User: How does this starting minibinder sit on its target, a tetrapyrrole biosynthesis glutamyl-tRNA reductase dimerisation domain-containing protein from unclassified Acidobacteriota?

Target: MRASLRVESMGSCRVSGVTAARMLQEGFARVGRAEMVRLRRKLAMLDAQQRAIVEGVVAHVVEALAADAVRLLATQPEQHVVDSVVHVFGLSAGDGER

Starting binder: SAEALRKLLRAMKKAMPELDPDSIRAIVKKAIPPLRESSGGGKPSDEQERLVLEVAEEAVIGIFRRMRFFIRRFERLIEEEEEEEEEE

This is the structural model for those sequences.
Amino acid sequence: MRASLRVESMGSCRVSGVTAARMLQEGFARVGRAEMVRLRRKLAMLDAQQRAIVEGVVAHVVEALAADAVRLLATQPEQHVVDSVVHVFGLSAGDGER
Amino acid sequence: SAEALRKLLRAMKKAMPELDPDSIRAIVKKAIPPLRESSGGGKPSDEQERLVLEVAEEAVIGIFRRMRFFIRRFERLIEEEEEEEEEE
Repeated sequence: MRASLRVESMGSCRVSGVTAARMLQEGFARVGRAEMVRLRRKLAMLDAQQRAIVEGVVAHVVEALAADAVRLLATQPEQHVVDSVVHVFGLSAGDGER
Repeated sequence: SAEALRKLLRAMKKAMPELDPDSIRAIVKKAIPPLRESSGGGKPSDEQERLVLEVAEEAVIGIFRRMRFFIRRFERLIEEEEEEEEEE
């Protein structure tokens, strides 16, 4: 006998548009950090200031890509649309993803 | 609704360039000049600048490839939504 409350206590399956927008922005930030990790050997060839420049470019691009989508999602009244975005981008609160 | 999802898709596509080398290079170059000016008195050699640009462009390309993957998933979702609406 499984109560749905147990699933919800681990993390919400329903989030507000504002919360989903924040999660989307953080998701894009994670993509940027993953790219920096993937390129770590090439980044090691740069000095600290040069690495900071690359990091700044990545942060700028991530923010630019997310800006309009994050804004639209934050004001989205339809929960189905919010849920679909959360699903497609894998924004579930780090429950079981390895 | 499919219409609301298409609005979000258009926003994401508008923010992402055509995924061509010139568009990616332009984005990287726009981000770099402010960072160089804020970095202080040192200026990099031409070779160091080239290396920084190369790594930055590679990172941006990787980000855009991931975004394209999400866009295609989003398009599939919209197609499924439209099929459900037509079924009624």

Reply: Its three helices cover a largely hydrophobic, helical surface. The first meets target Leu72 and Val81, the second Ile53 and Val57, and the third stretches from Leu46 to Val88. All structures and effects here are computed, not measured, with each effect drawn from comparing how modelled interfaces score.

User: What happens with alanine 4 to aspartate, alanine 11 to tyrosine and leucine 51 to glutamate?

Reply: This candidate scores level with the parent sequence, the best design so far, which changes only when outscored. Asp4 approaches the like charge of target Glu78, Tyr11 still meets target Asp68, and Glu51 only grazes target Leu46.

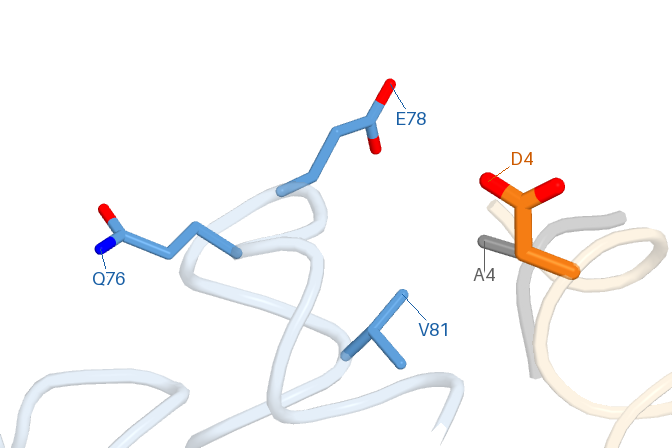
Alanine 4 to aspartate near target Glu78 and Val81, with the old side chain gray, the new orange and target residues blue. Throughout, dashed lines are the polar contacts of just the one model drawn; the text counts only contacts that most of the models share.

User: And alanine 11 to leucine, leucine 35 to glutamine and phenylalanine 70 to asparagine?

Reply: Predicted binding hardly changes. Gln35 lets go of target Ile53 and Gly56, while the other replacements keep their partners.

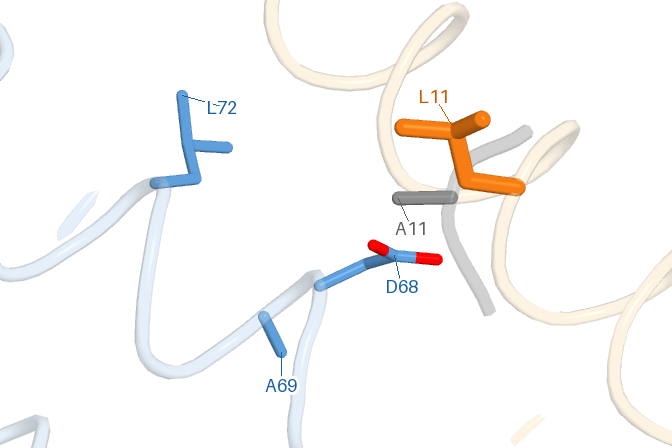
Alanine 11 to leucine beside target Asp68, Ala69 and Leu72.

User: What about alanine 11 to leucine, alanine 59 to asparagine and valine 60 to tryptophan?

Reply: That is a far poorer predicted binder. Leu11 keeps target Asp68, Asn59 presses against target Glu35, Leu39 and Val58, and Trp60 reaches target Leu65. Binder Ala31 and Ala56 lose target Val57, suggesting that the added bulk pries the helices apart.

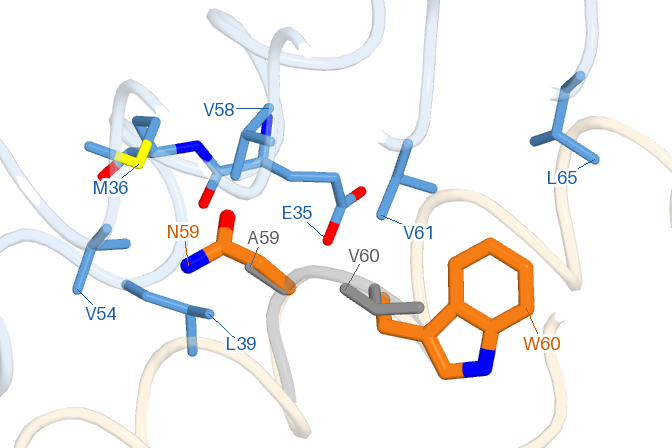
Alanine 59 to asparagine and valine 60 to tryptophan among target Glu35, Leu39, Val61 and Leu65.

User: Leucine 5 to phenylalanine, leucine 51 to threonine, alanine 59 to glutamine and phenylalanine 74 to tyrosine?

Reply: Together they are predicted to diminish binding. Phe5 adds contacts and Tyr74 keeps its partners, but Thr51 withdraws from target Leu46. Gln59 hydrogen-bonds to the backbone of target Met36, yet fitting an amide among hydrophobic side chains may be costly.

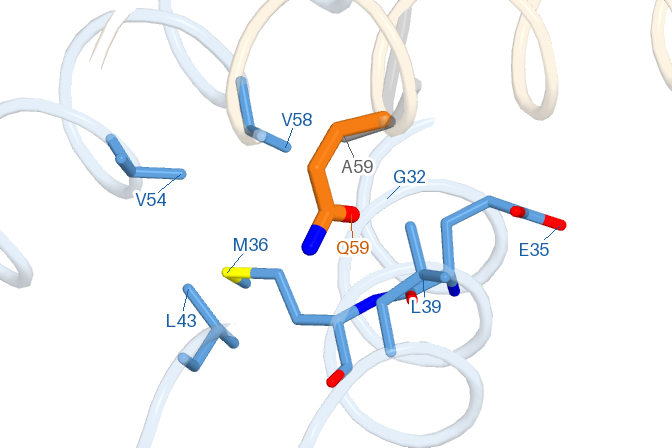
Alanine 59 to glutamine among target Met36, Leu39 and Val58.

User: How do leucine 35 to methionine and leucine 51 to phenylalanine fare?

Reply: They score about even with the parent sequence. Phe51 extends beyond target Leu46 to Lys42 and Met45, perhaps offsetting the packing that Met35 gives up.

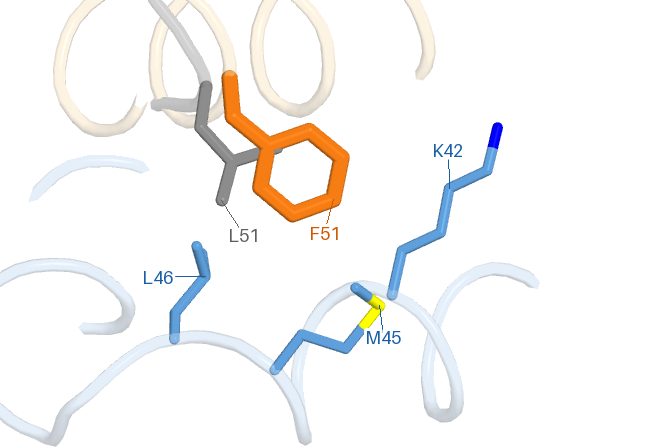
Leucine 51 to phenylalanine beside target Lys42, Met45 and Leu46.

User: Methionine 16 to leucine, glutamine 48 to glutamate, valine 60 to alanine and phenylalanine 64 to valine?

Reply: The candidate is a comparable predicted binder. Leu16 and Glu48 remain peripheral. The smaller Ala60 and Val64 loosen packing around target Val61 and Leu65, where binder Ile63 and Leu19 gain contacts that may compensate.

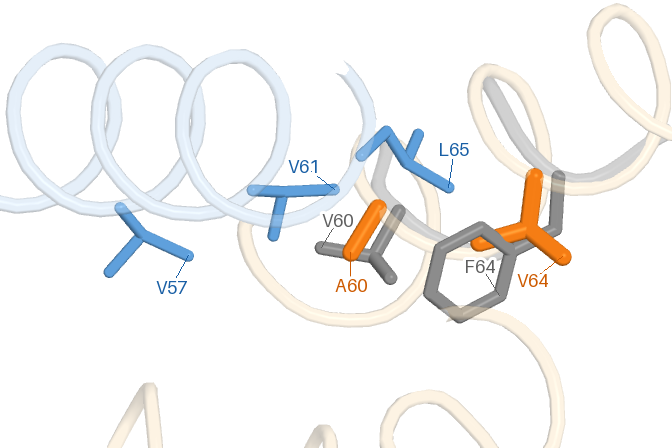
Phenylalanine 64 to valine and valine 60 to alanine near target Val61 and Leu65.

User: What of methionine 12 to serine, alanine 15 to arginine, leucine 35 to isoleucine and isoleucine 63 to valine?

Reply: Predicted binding holds steady. Arg15 adds a salt bridge to target Asp68 and Ile35 picks up target Val57, whereas Ser12 loses target Phe89 and Val63 loses target Val31 and Val58.

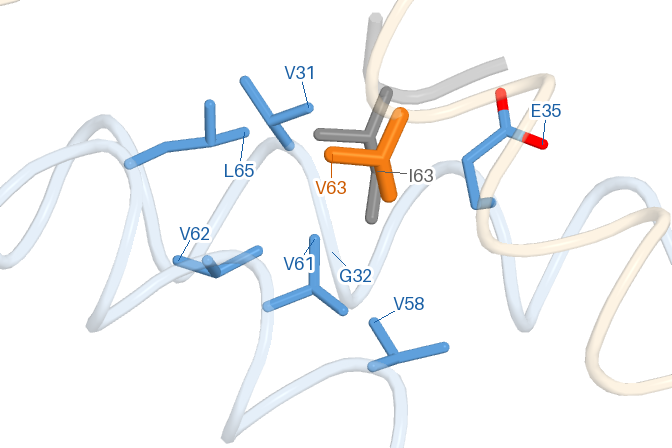
Isoleucine 63 to valine among target Val31, Glu35, Val58 and Val62.

User: Isoleucine 27 to threonine with glutamate 81 to methionine?

Reply: This scores much like the parent sequence. Binder position 27 only brushes target Val61 either way. Met81 forfeits a hydrogen bond to target His80, so that bond seems dispensable.

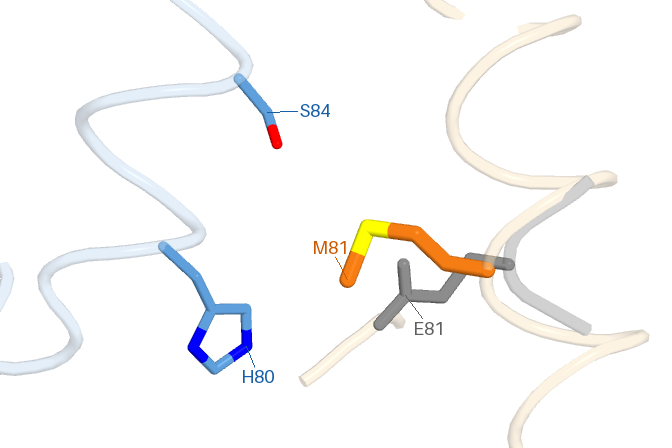
Glutamate 81 to methionine near target His80 and Ser84.

User: And glutamate 58 to aspartate with phenylalanine 70 to glutamine?

Reply: The pair is predicted to boost binding and enters the parent sequence. The shorter Asp58 keeps the salt bridge to target Lys42 and adds another to Arg38, plus a backbone hydrogen bond. Gln70 still rests on target Phe89. Charge pairing may help, though neither replacement is tested alone.

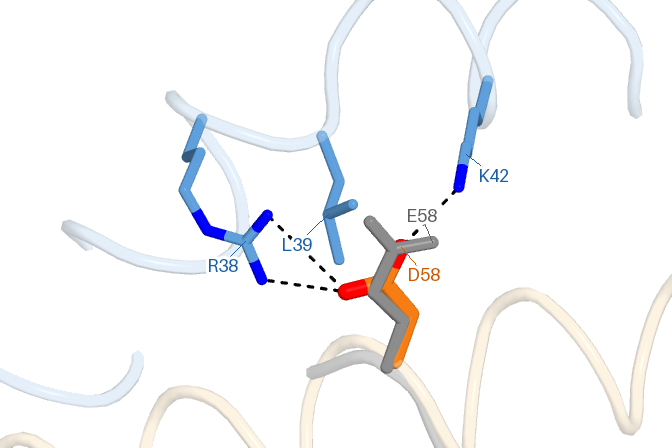
Glutamate 58 to aspartate beside target Arg38, Leu39 and Lys42.

User: Serine 1 to phenylalanine, lysine 7 to glutamate and valine 28 to isoleucine?

Reply: This candidate scores far below the parent sequence. Phe1 trades backbone hydrogen bonds with target Glu78 and His80 for packing against His80, Glu7 slips off target Leu72, and Ile28 stays marginal. The first helix may be less well anchored.

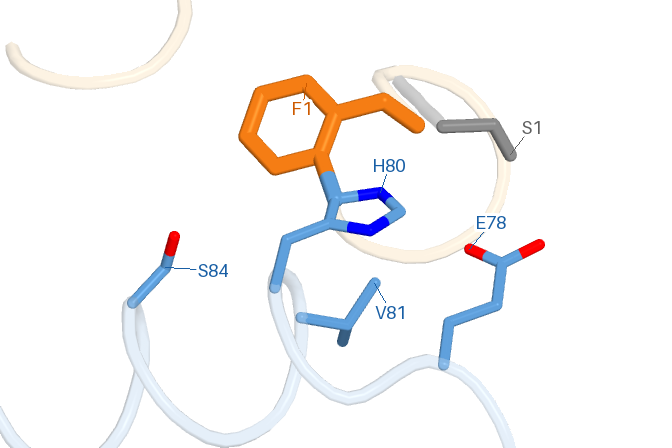
Serine 1 to phenylalanine near target Glu78 and His80.

User: What about glycine 41 to tyrosine, aspartate 58 to isoleucine, valine 60 to tryptophan and glycine 62 to asparagine?

Reply: They make a poorer predicted binder. Tyr41 finds no stable partner, Trp60 stays against target Val61, and Asn62 hydrogen-bonds to target Glu35. Uncharged Ile58 cannot form salt bridges with target Arg38 and Lys42, a plausible cost alongside the tryptophan's bulk.

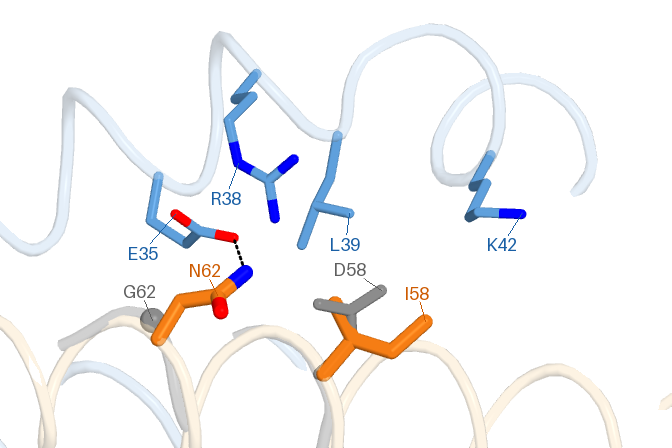
Aspartate 58 to isoleucine and glycine 62 to asparagine near target Glu35, Arg38 and Lys42.

User: Alanine 4 to leucine, leucine 8 to tyrosine and alanine 15 to valine?

Reply: These are predicted to diminish binding. Tyr8 leaves target Ala69 and Leu72 for Val81 and Val85, Val15 moves from target Leu65 to Asp68, and Leu4 makes little contact. Binder Ser1, Lys7 and Ala11 also lose contacts, suggesting that the larger side chains displace the first helix.

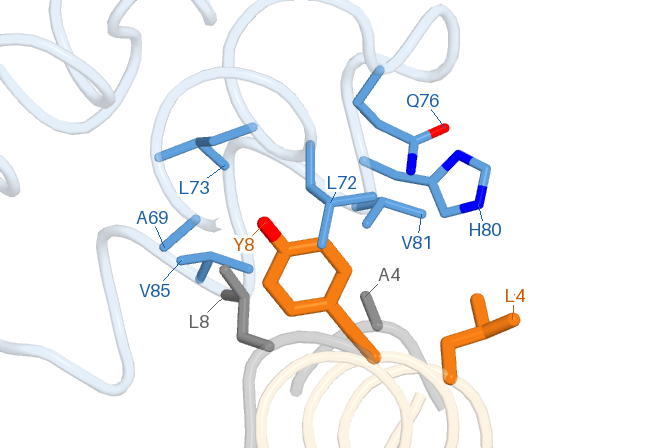
Leucine 8 to tyrosine and alanine 4 to leucine near target Leu72, Leu73 and Val81, with the old binder overlaid on the new pose.

User: How about leucine 8 to isoleucine and valine 52 to isoleucine?

Reply: Predicted binding is essentially unchanged. Ile8 keeps target Leu72 but loses Ala69 and Leu73, while Ile52 adds target Ile53.

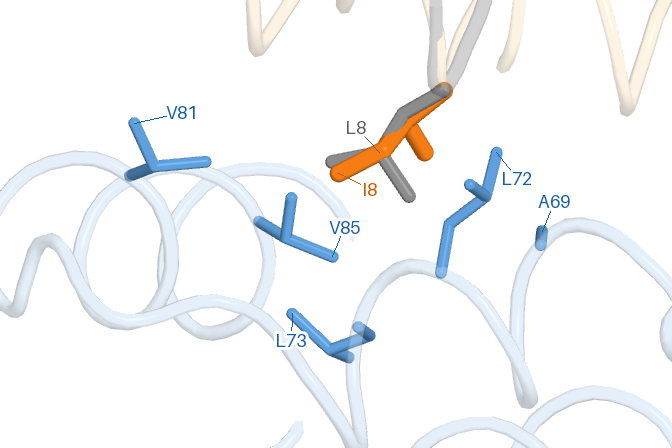
Leucine 8 to isoleucine among target Ala69, Leu72 and Leu73.

User: Leucine 19 to methionine, proline 34 to alanine, methionine 67 to isoleucine and glutamate 87 to alanine?

Reply: This is a better predicted binder and becomes the parent sequence. Ile67 retains target Phe28 and adds Val31, a hydrophobic patch that may suit its branched shape. The others lack lasting target contacts, although removing proline could steady the second helix. No single replacement can take the credit.

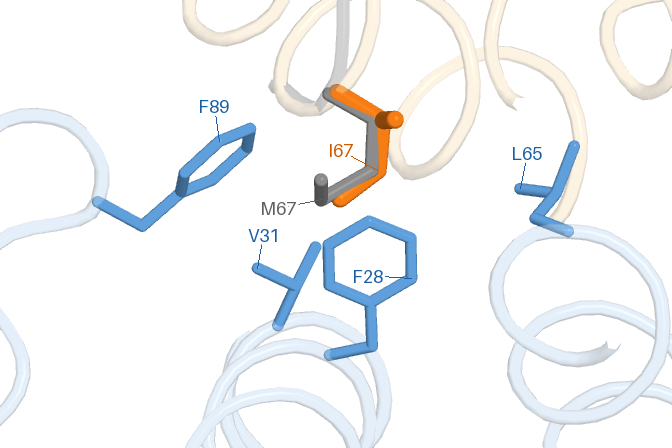
Methionine 67 to isoleucine near target Phe28 and Val31.

User: And leucine 35 to phenylalanine, glutamine 48 to lysine and valine 52 to alanine?

Reply: The candidate scores on a par with the parent sequence. Phe35 leaves target Gly56 and Val57, while Lys48 gains a backbone hydrogen bond with target Gln50 and Ala52 adds target Ile53.

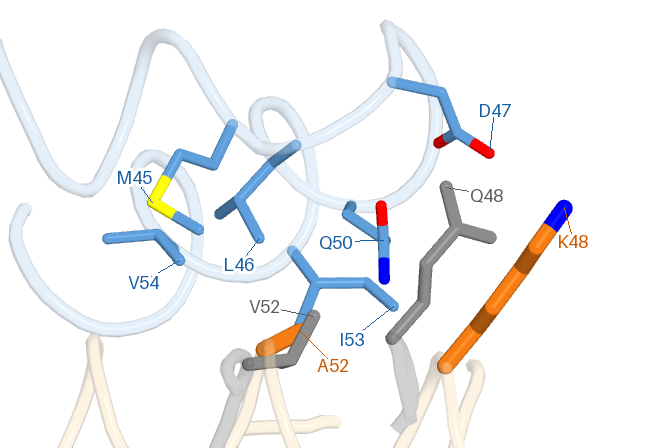
Valine 52 to alanine and glutamine 48 to lysine near target Gln50 and Ile53.

User: What comes of alanine 4 to glycine, glutamate 57 to asparagine and isoleucine 63 to threonine?

Reply: This candidate scores above the parent sequence and replaces it. Gly4 stays marginal and Asn57 has no steady partner. Thr63 only skims the patch around target Val31 and Val58 that isoleucine covers, and binder Asp58 loses target Arg38. Binder Ala31, Ala56 and Val60 gain packing against target valines, but the contacts do not clearly explain the improvement.

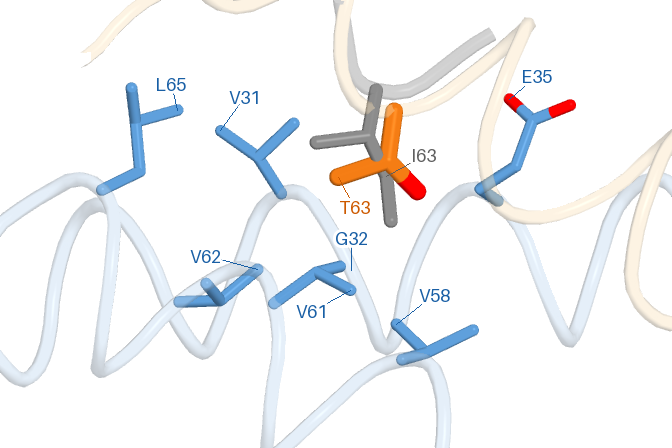
Isoleucine 63 to threonine among target Val31, Glu35, Val58 and Val62.

User: Which design is best overall?

Reply: That latest candidate, a far better predicted binder than the start. It carries Gly4, Met19, Ala34, Asn57, Asp58, Thr63, Ile67, Gln70 and Ala87.

Final binder: SAEGLRKLLRAMKKAMPEMDPDSIRAIVKKAIPALRESSGGGKPSDEQERLVLEVANDAVIGTFRRIRFQIRRFERLIEEEEEEEEAE

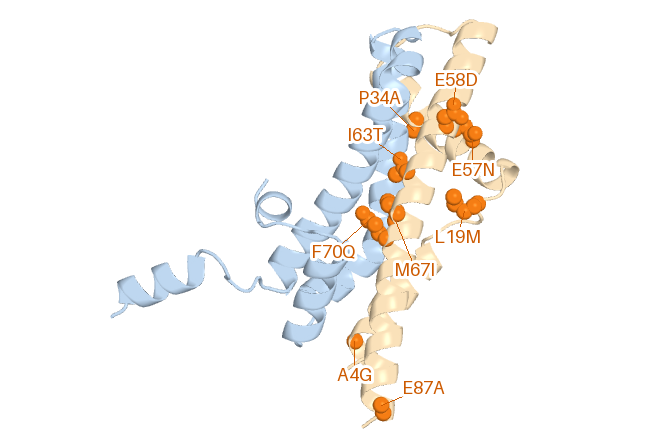
The final complex, with the target pale blue, the binder pale orange and side chains that differ from the start as orange spheres.

User: What does this target want from a binder?

Reply: The predictions favor broad hydrophobic coverage: binder Leu8 against target Leu72 and Leu73, Val55 against Leu43 and Val54, Ile67 against Phe28 and Val31, and Phe74 against Val85 and Val88. They also favor an acidic binder residue 58 beside target Lys42, and small side chains at binder positions 59 and 60. Binder positions 11, 35, 63 and 70 tolerate varied chemistry.

Because the replacements come in groups, the warnings are tentative. The predictions lean against amides at binder position 59, tryptophan at 60, removing the charge at 58, and combinations that loosen the first helix's contacts at Ser1, Lys7 and Leu8.